The binder covered a mostly strand-and-loop face of the Paenibacillus transcription elongation factor GreAB, where a hydrophobic patch lies between an acidic stretch and loops containing proline and serine.

Target sequence: MNLSLTGSRHQLINQLVYFDEELHQFLELYFPSPTKSRTYTEERLQEYSEALTGLISEFSEELLHSKVLIGSKVQIRYLEDNESDTYSIVFPSKTDPSSNRISFLSPIGSHLLLGTREQTFTIQTPSGEYSVRIEDIRYMNAGDV

The 72-residue minibinder met this surface with two helices and their adjoining loops.

Starting binder: MKKILSIEELEKKIKRYEKIIKIMREGIEKNPDFLEKDGPYGGGFLILLKEFEMLKEVLEKQKKEKKKEEKQ

Predicted structure:
Amino acid sequence: MNLSLTGSRHQLINQLVYFDEELHQFLELYFPSPTKSRTYTEERLQEYSEALTGLISEFSEELLHSKVLIGSKVQIRYLEDNESDTYSIVFPSKTDPSSNRISFLSPIGSHLLLGTREQTFTIQTPSGEYSVRIEDIRYMNAGDV
Amino acid sequence: MKKILSIEELEKKIKRYEKIIKIMREGIEKNPDFLEKDGPYGGGFLILLKEFEMLKEVLEKQKKEKKKEEKQ
């Protein structure tokens, strides 16, 4: 029963509870200074929690795999060189990039959140840009707090 | 059950991280405020560097273990 639809729903509910109760402590741990990056992250996580609330209230297997969540496995393609890559999006304490597990706080992970299949996003910097397309999404229960 | 990437897969992932790190460093050189202004990149650069170091450590460990197996 480790990958059941009910188990996935409970994992997402645990994320909502965590962000409702522990967001301040989480932000202090990873963003101890009141920077624009901290404010941006707080706003993104509020947006994520709002999306989770809607998804959990009308929960289905189709919706579970429709958006990138903390716990999803995502196939992407870098458009500049047409190379593919795979990441599982996890909480920062569960980061293990040698097993494709990246934090939702990482540059790639944070941009992927709430993305949908075939969505393209472009990361722009003063020195250049790169573009990524989401090719597949599956929730793989990697979203434990 | 998570799978640890092979030596080839780790090398590919490391090269991808090097490209992204290069872009972010060059962005900082052109605009030192970049890390403070651009959300996930501004706040996530240190996380990216830590992930990069973790990849290199695992790759080095796997290469050493492969060398030991070839000598036995």

All structures and binding effects were computed, and none was measured. Each step changed the parent sequence, meaning the best design up to that point. Swapped residues are always the binder's, and the residues they touch are the target's.

## Step 1: Ile23Leu+Gly43Met

Ile23, in the first helix, rested against Thr125 and had a backbone hydrogen bond with Ser127. Gly43, in the second, grazed Phe31 and Ser37. Predicted affinity was essentially unchanged, so the parent sequence stayed. Leu23 kept both partners and Met43 settled against Phe31, suggesting room for these side chains but no net benefit.

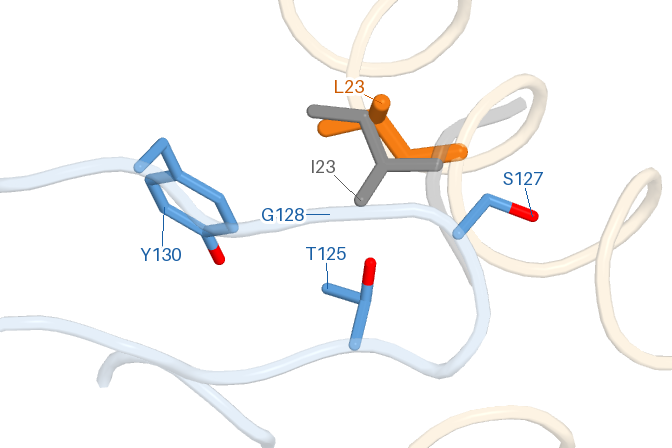
Ile23Leu, with the old side chain in gray, the new in orange, and target Thr125, Ser127, Gly128 and Tyr130 in blue. Throughout, dashed lines are the polar contacts of just the one model drawn; the text counts only contacts that most of the models share.

## Step 2: Leu5Arg+Phe34Ile

Both swaps fell in loops. Leu5 lay against Ser98 and Asn100, pairing its backbone with that of Ser98, while Phe34 covered Thr125 and Pro126. Predicted binding was far weaker, and the complex could not be modelled reliably. Charged arginine may suit the leucine site poorly, but no contacts were available to support this.

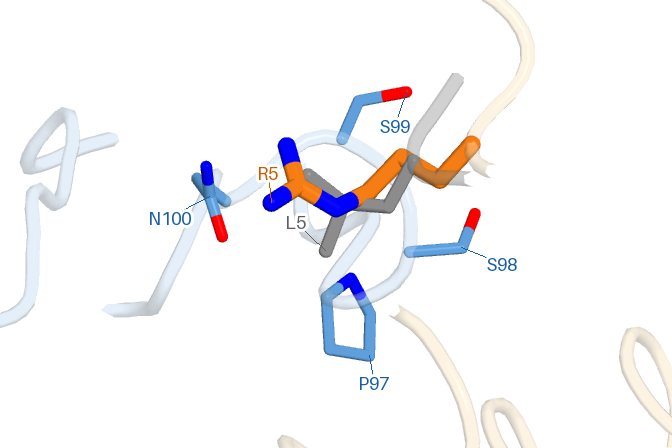
Leu5Arg beside target Pro97, Ser98 and Asn100.

## Step 3: Ile20Leu+Lys37Glu

Ile20, in the first helix, touched Ile108 and Tyr130, while loop residue Lys37 had no regular partner. Predicted affinity increased, and both swaps entered the parent sequence. Leu20 additionally reached Ile123, and Glu37 brushed Lys36. Binder Ile23 gained contact with target Gly128, and binder Tyr41 hydrogen-bonded to target His111. Leucine branches farther from the backbone than isoleucine and probably filled the hydrophobic patch better, though placing an acid near Lys36 may also have helped.

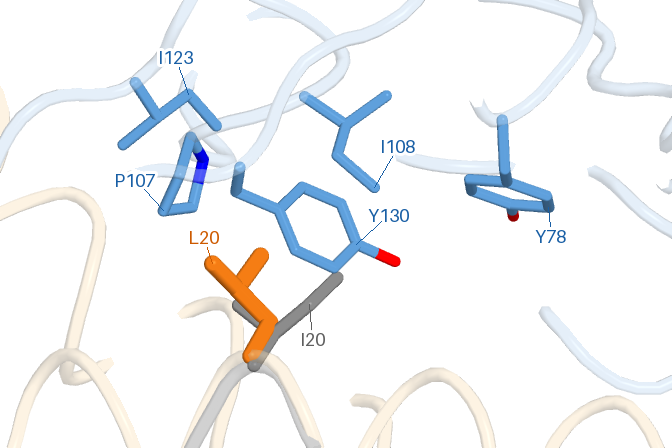
Ile20Leu among target Ile108, Ile123 and Tyr130.

## Step 4: Leu20Val+Glu36Asp

Leu20 spanned Ile108, Ile123 and Tyr130, and loop residue Glu36 skimmed Thr35, Lys36 and Ser37. Predicted affinity decreased sharply. Val20 retained only Tyr130, Asp36 had no lasting contact, and the recently gained contacts with target Gly128 and His111 disappeared. Both side chains were shorter, and valine likely left the patch underfilled.

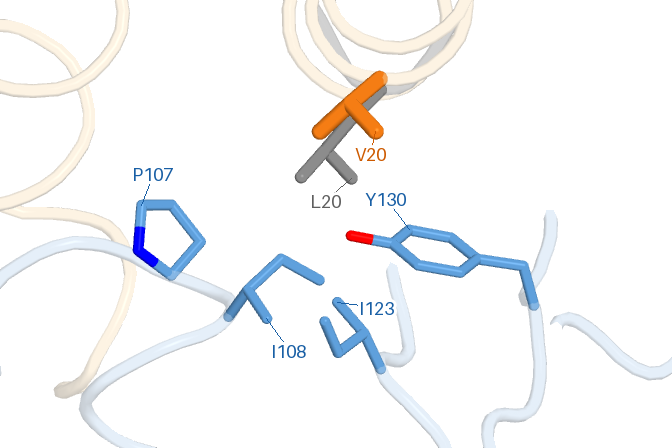
Leu20Val with target Ile108, Ile123 and Tyr130.

## Step 5: Leu5Val+Lys30Glu

Leu5 held Ser98 and Asn100, while Lys30, late in the first helix, lay across Pro126 and Ser127. The pair made predicted binding much weaker. Val5 lost the backbone hydrogen bond and only grazed Ser98, and Glu30 kept just Pro126. Binder Lys13 also lost target Thr86 and Tyr87. Valine may have loosened this end of the interface, although the charge reversal could share responsibility.

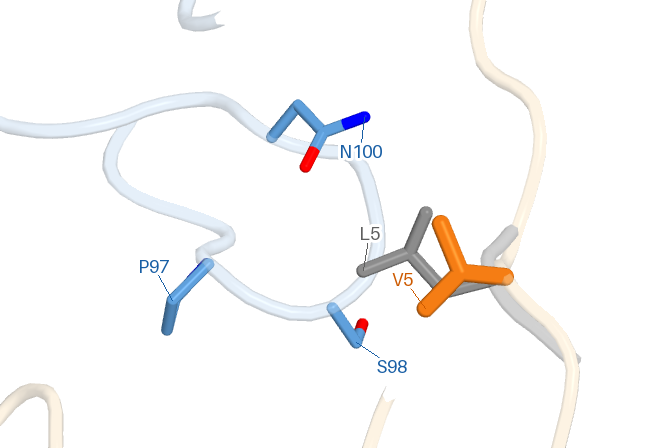
Leu5Val near target Pro97, Ser98 and Asn100.

## Step 6: Gly39Pro+Leu48Glu

Gly39, in the loop between the helices, made a backbone hydrogen bond with Ser37. Leu48, in the second helix, sat against Pro107. Predicted affinity decreased greatly, with no dependable placement of the binder. Burying a carboxylate against nonpolar proline is a plausible cause, though Leu48Glu was never tried alone.

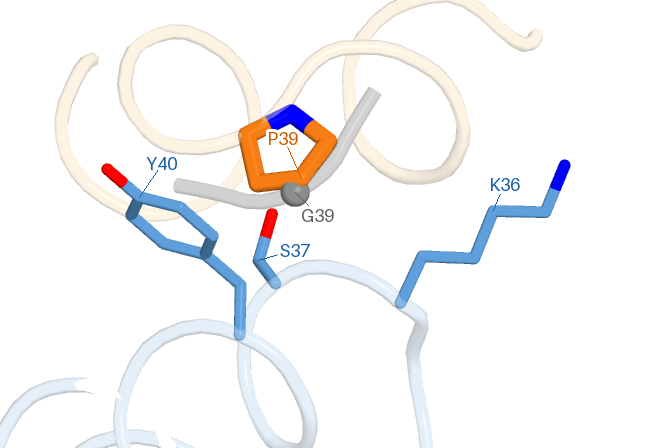
Gly39Pro beside target Lys36, Ser37 and Tyr40.

## Step 7: Arg16Trp+Gly27Thr

In the first helix, Arg16 leaned on Tyr78 and formed salt bridges with Asp81 and Glu83, while Gly27 had a backbone hydrogen bond with Ser127. Predicted binding became far weaker, and the model was too uncertain to assign contacts. Tryptophan cannot replace those salt bridges, and threonine may have crowded the target's Ser127 loop.

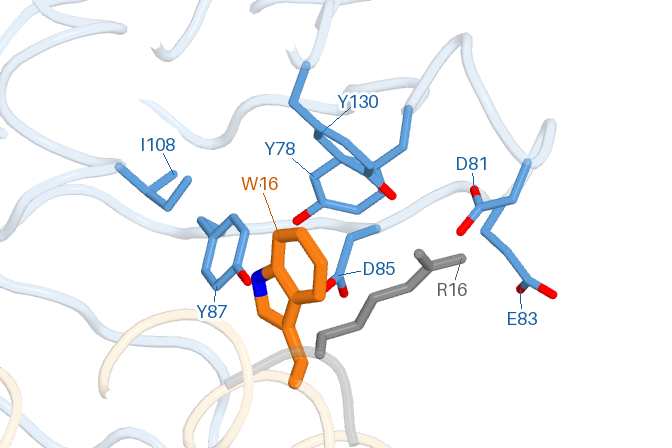
Arg16Trp with target Tyr78, Asp81 and Glu83.

## Step 8: Lys19Arg+Glu26Lys

On the same helix, Lys19 paired with Glu80 and touched Tyr130, while Glu26 just reached Ser127. Predicted affinity decreased. Arg19 kept the salt bridge but lost Tyr130, and Lys26 remained marginal. Binder Glu51 also lost its hydrogen bond to the backbone of target Ser103. Arginine's broader tip may fit less well, but the local contacts did not explain that distant loss.

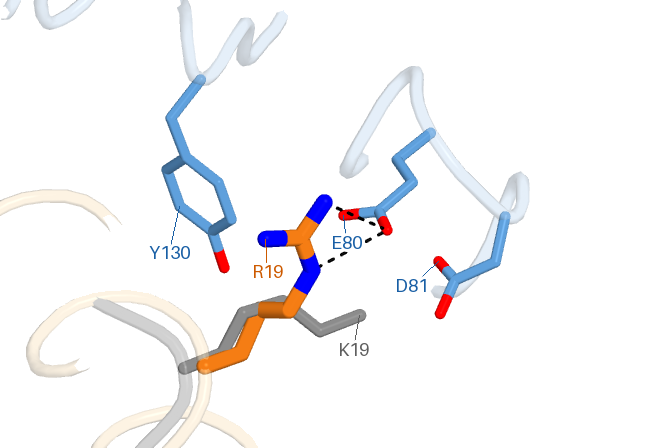
Lys19Arg near target Glu80, Asp81 and Tyr130.

## Step 9: Leu20Ile+Ile23Leu

Leu20 occupied the hydrophobic patch, and Ile23 contacted Thr125, Ser127 and Gly128. The result was weaker predicted binding. Ile20 touched only Tyr130, and Leu23 kept only its backbone bond with Ser127. Binder Gly27 and Lys30 also lost their hold on that target loop, suggesting that the first helix sat less snugly.

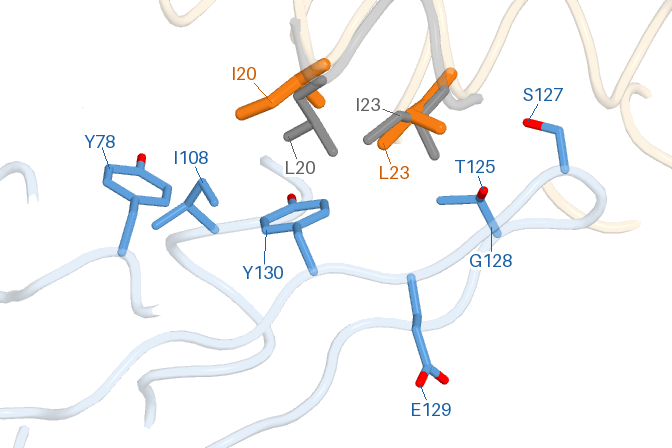
Leu20Ile+Ile23Leu with target Ile108, Thr125, Ser127 and Tyr130.

## Step 10: Ile23Leu+Lys30Thr

Ile23 and Lys30 together lined the target stretch from Thr125 to Gly128. Predicted affinity held about level, and the parent sequence was retained. Leu23 added close contact with Ser127 and Glu129, whereas Thr30 kept Pro126 but lost Ser127. The gain and loss may have offset each other.

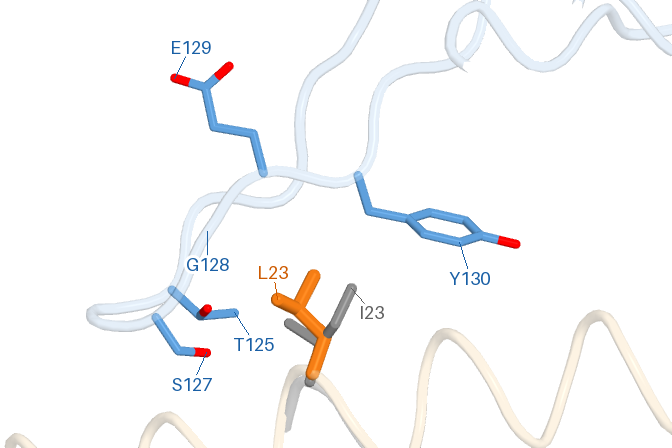
Ile23Leu against target Thr125, Ser127, Gly128 and Glu129.

## Step 11: Phe34Tyr+Glu51Thr

Phe34 covered Thr125 and Pro126. Glu51, in the second helix, nestled among Thr95, Pro97 and Ile102 and hydrogen-bonded to the Ser103 backbone. A large decrease in predicted affinity followed, without a trustworthy bound structure. Threonine was probably too short to replace glutamate's bond, though tyrosine's added hydroxyl may also have interfered.

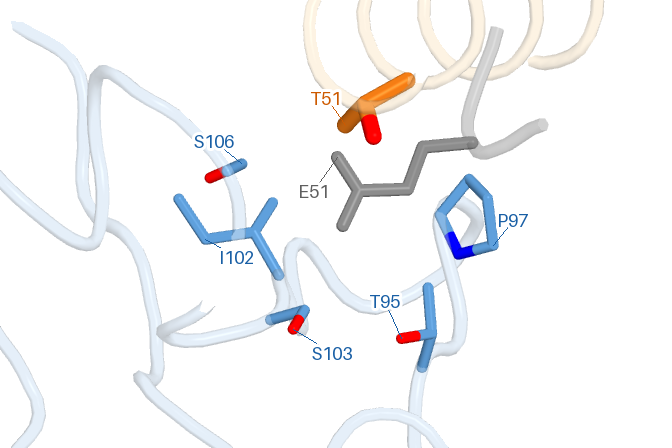
Glu51Thr among target Thr95, Pro97, Ile102 and Ser103.

## Step 12: Lys13Ser+Ile23Arg

Lys13, in the first helix, formed a salt bridge with Asp85, touched Tyr87, and hydrogen-bonded to Asn100 and the Thr86 backbone. Ile23 contacted Thr125, Ser127 and Gly128. Predicted binding was much weaker, and the binder's position was uncertain. Serine lacks the reach and charge that presumably sustained lysine's network, while arginine put a charge where aliphatic side chains had fitted.

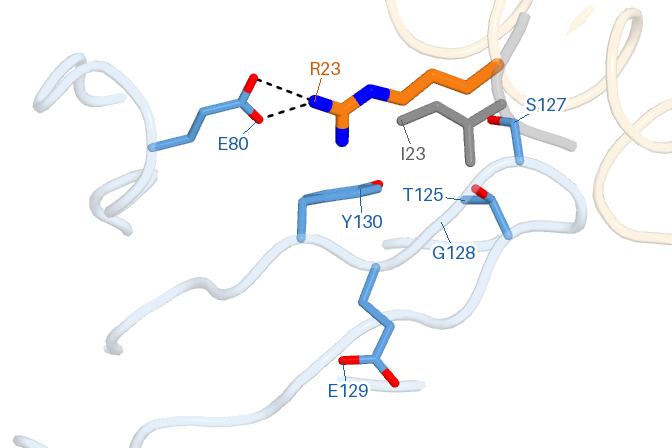
Ile23Arg near target Glu80, Thr125, Ser127 and Tyr130.

## Step 13: Leu20Phe+Phe34Leu

Leu20 touched Ile108, Ile123 and Tyr130, and Phe34 met Thr125 and Pro126. With little change in predicted affinity, neither swap was kept. Phe20 traded Ile123 for Tyr78, and binder Arg16 gained a hydrogen bond to target Tyr130. Leu34 had no stable partner, and binder Ile23 and Gly27 lost their bonds to target Ser127. Gains around the aromatic ring may have balanced losses along that loop.

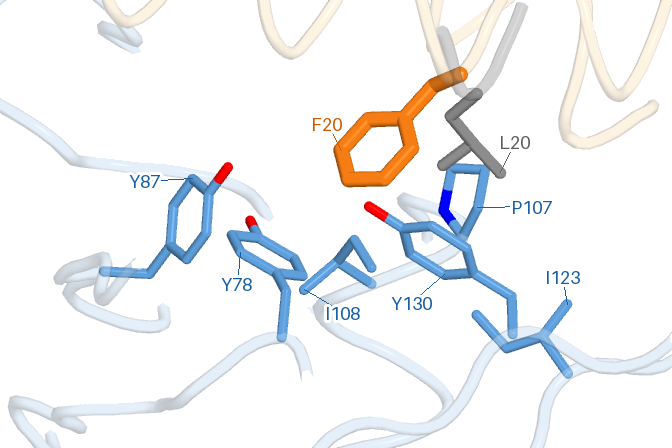
Leu20Phe among target Tyr78, Ile108, Ile123 and Tyr130.

## Step 14: Leu20Ile+Pro40Asp

Leu20 filled the hydrophobic patch, and loop residue Pro40 rested on target Tyr40. Predicted binding was weaker. Ile20 missed Ile123, Asp40 made no lasting contact, and binder Tyr41 separated from target His111. Both isoleucine's shape and the loss of proline against an aromatic ring could have contributed.

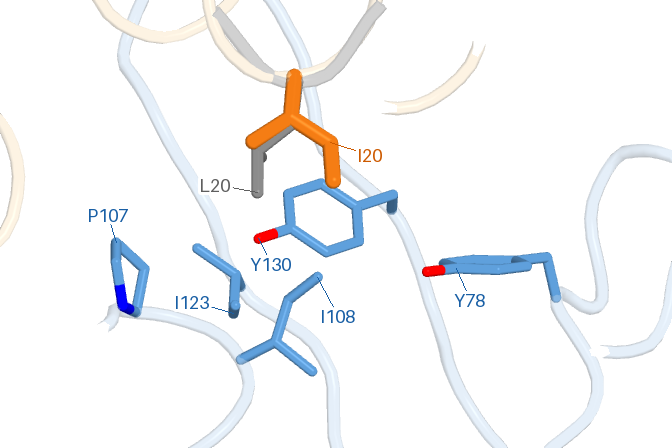
Leu20Ile with target Ile108, Ile123 and Tyr130.

## Step 15: Gly27Leu+Val58Pro

Gly27 had its backbone bond with Ser127, and Val58, in the second helix, touched Ser98. Predicted affinity decreased steeply. Leu27 only skimmed Ile123 through Pro126, and Pro58 lost Ser98. Binder Glu26 gained contacts with target Pro126 and Ser127, but binder Leu20 lost Ile123 and binder Ile23 lost its Ser127 bond. Leucine's bulk likely shifted the first helix, while proline may have distorted the second.

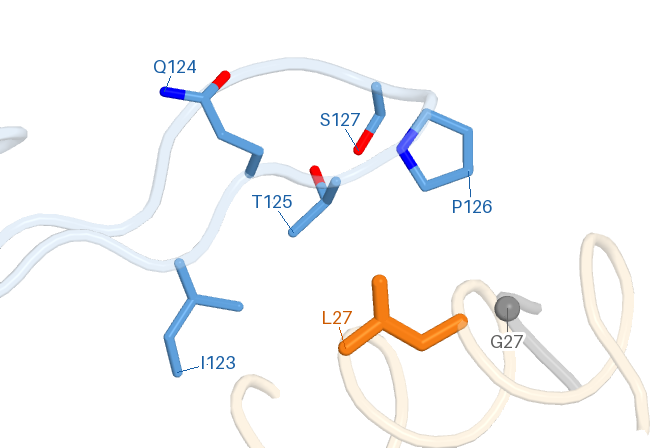
Gly27Leu beside target Ile123, Thr125, Pro126 and Ser127.

## Step 16: Ile23Leu+Gly39Pro

Ile23 contacted Thr125, Ser127 and Gly128, and Gly39 had its backbone bond with Ser37. Predicted binding was stronger, and both swaps were kept. Leu23 extended to Glu129 and Tyr130, Pro39 lay against target Tyr40, and binder Pro40 gained contacts with target Lys36 and Ser37, including a backbone hydrogen bond to the latter. Proline may have stiffened the loop in a useful shape, although neither swap was tested alone. Its tolerance here points to Leu48Glu as the likelier problem in step 6.

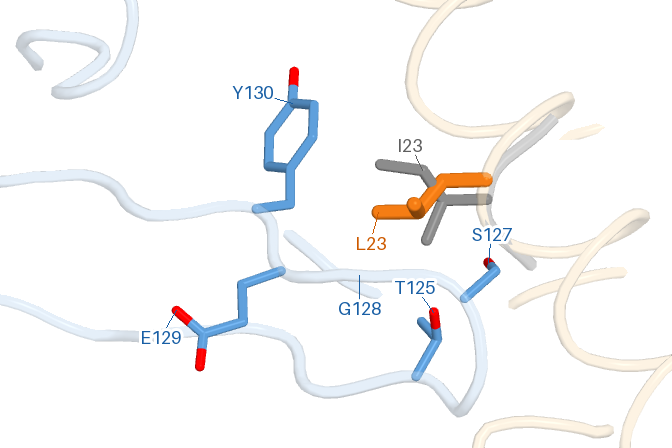
Ile23Leu alongside target Thr125, Ser127, Glu129 and Tyr130.

## The resulting design

Step 16 gave the best design, carrying Ile20Leu+Ile23Leu+Lys37Glu+Gly39Pro. Its interface was modelled with confidence, and its predicted binding was far stronger than that of the starting binder.

Final binder: MKKILSIEELEKKIKRYEKLIKLMREGIEKNPDFLEEDPPYGGGFLILLKEFEMLKEVLEKQKKEKKKEEKQ

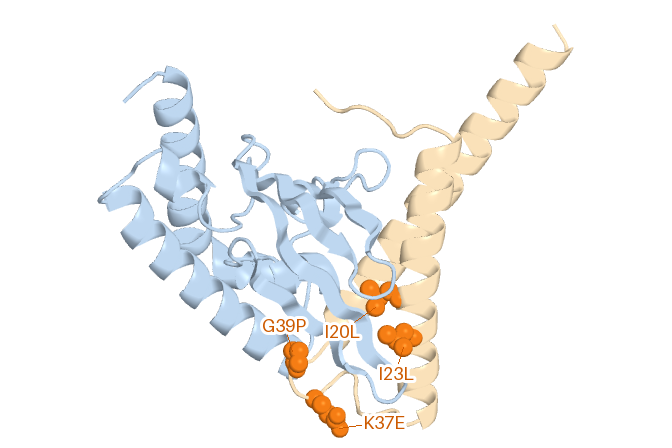
The final complex, with the target pale blue, the binder pale orange, and side chains that differ from the start as orange spheres.

## What this target wants from a binder

The predictions favored leucine at binder position 20, against target Ile108, Ile123 and Tyr130. Phenylalanine was tolerated in one pairing, whereas designs with isoleucine or valine fared worse. Along the target stretch from Thr125 to Gly128, they favored leucine or isoleucine at binder position 23 and glycine at 27, where the approach was close. Between the helices, binder Pro39 and Pro40 suited target Tyr40, with binder Tyr41 hydrogen-bonding to target His111.

The favored design also kept positive Lys13, Arg16 and Lys19 facing the target's acidic stretch, Leu5 against target Ser98, nonpolar Leu48 on target Pro107, and the long Glu51 reaching the backbone of target Ser103.

Because every swap had a companion, these preferences remain inferences. The predictions argued against shortening binder side chains at 5, 13, 20 or 51, removing the charge at 16, adding charge at 5, 23 or 48, adding bulk at 27, and putting proline into the helix at 58.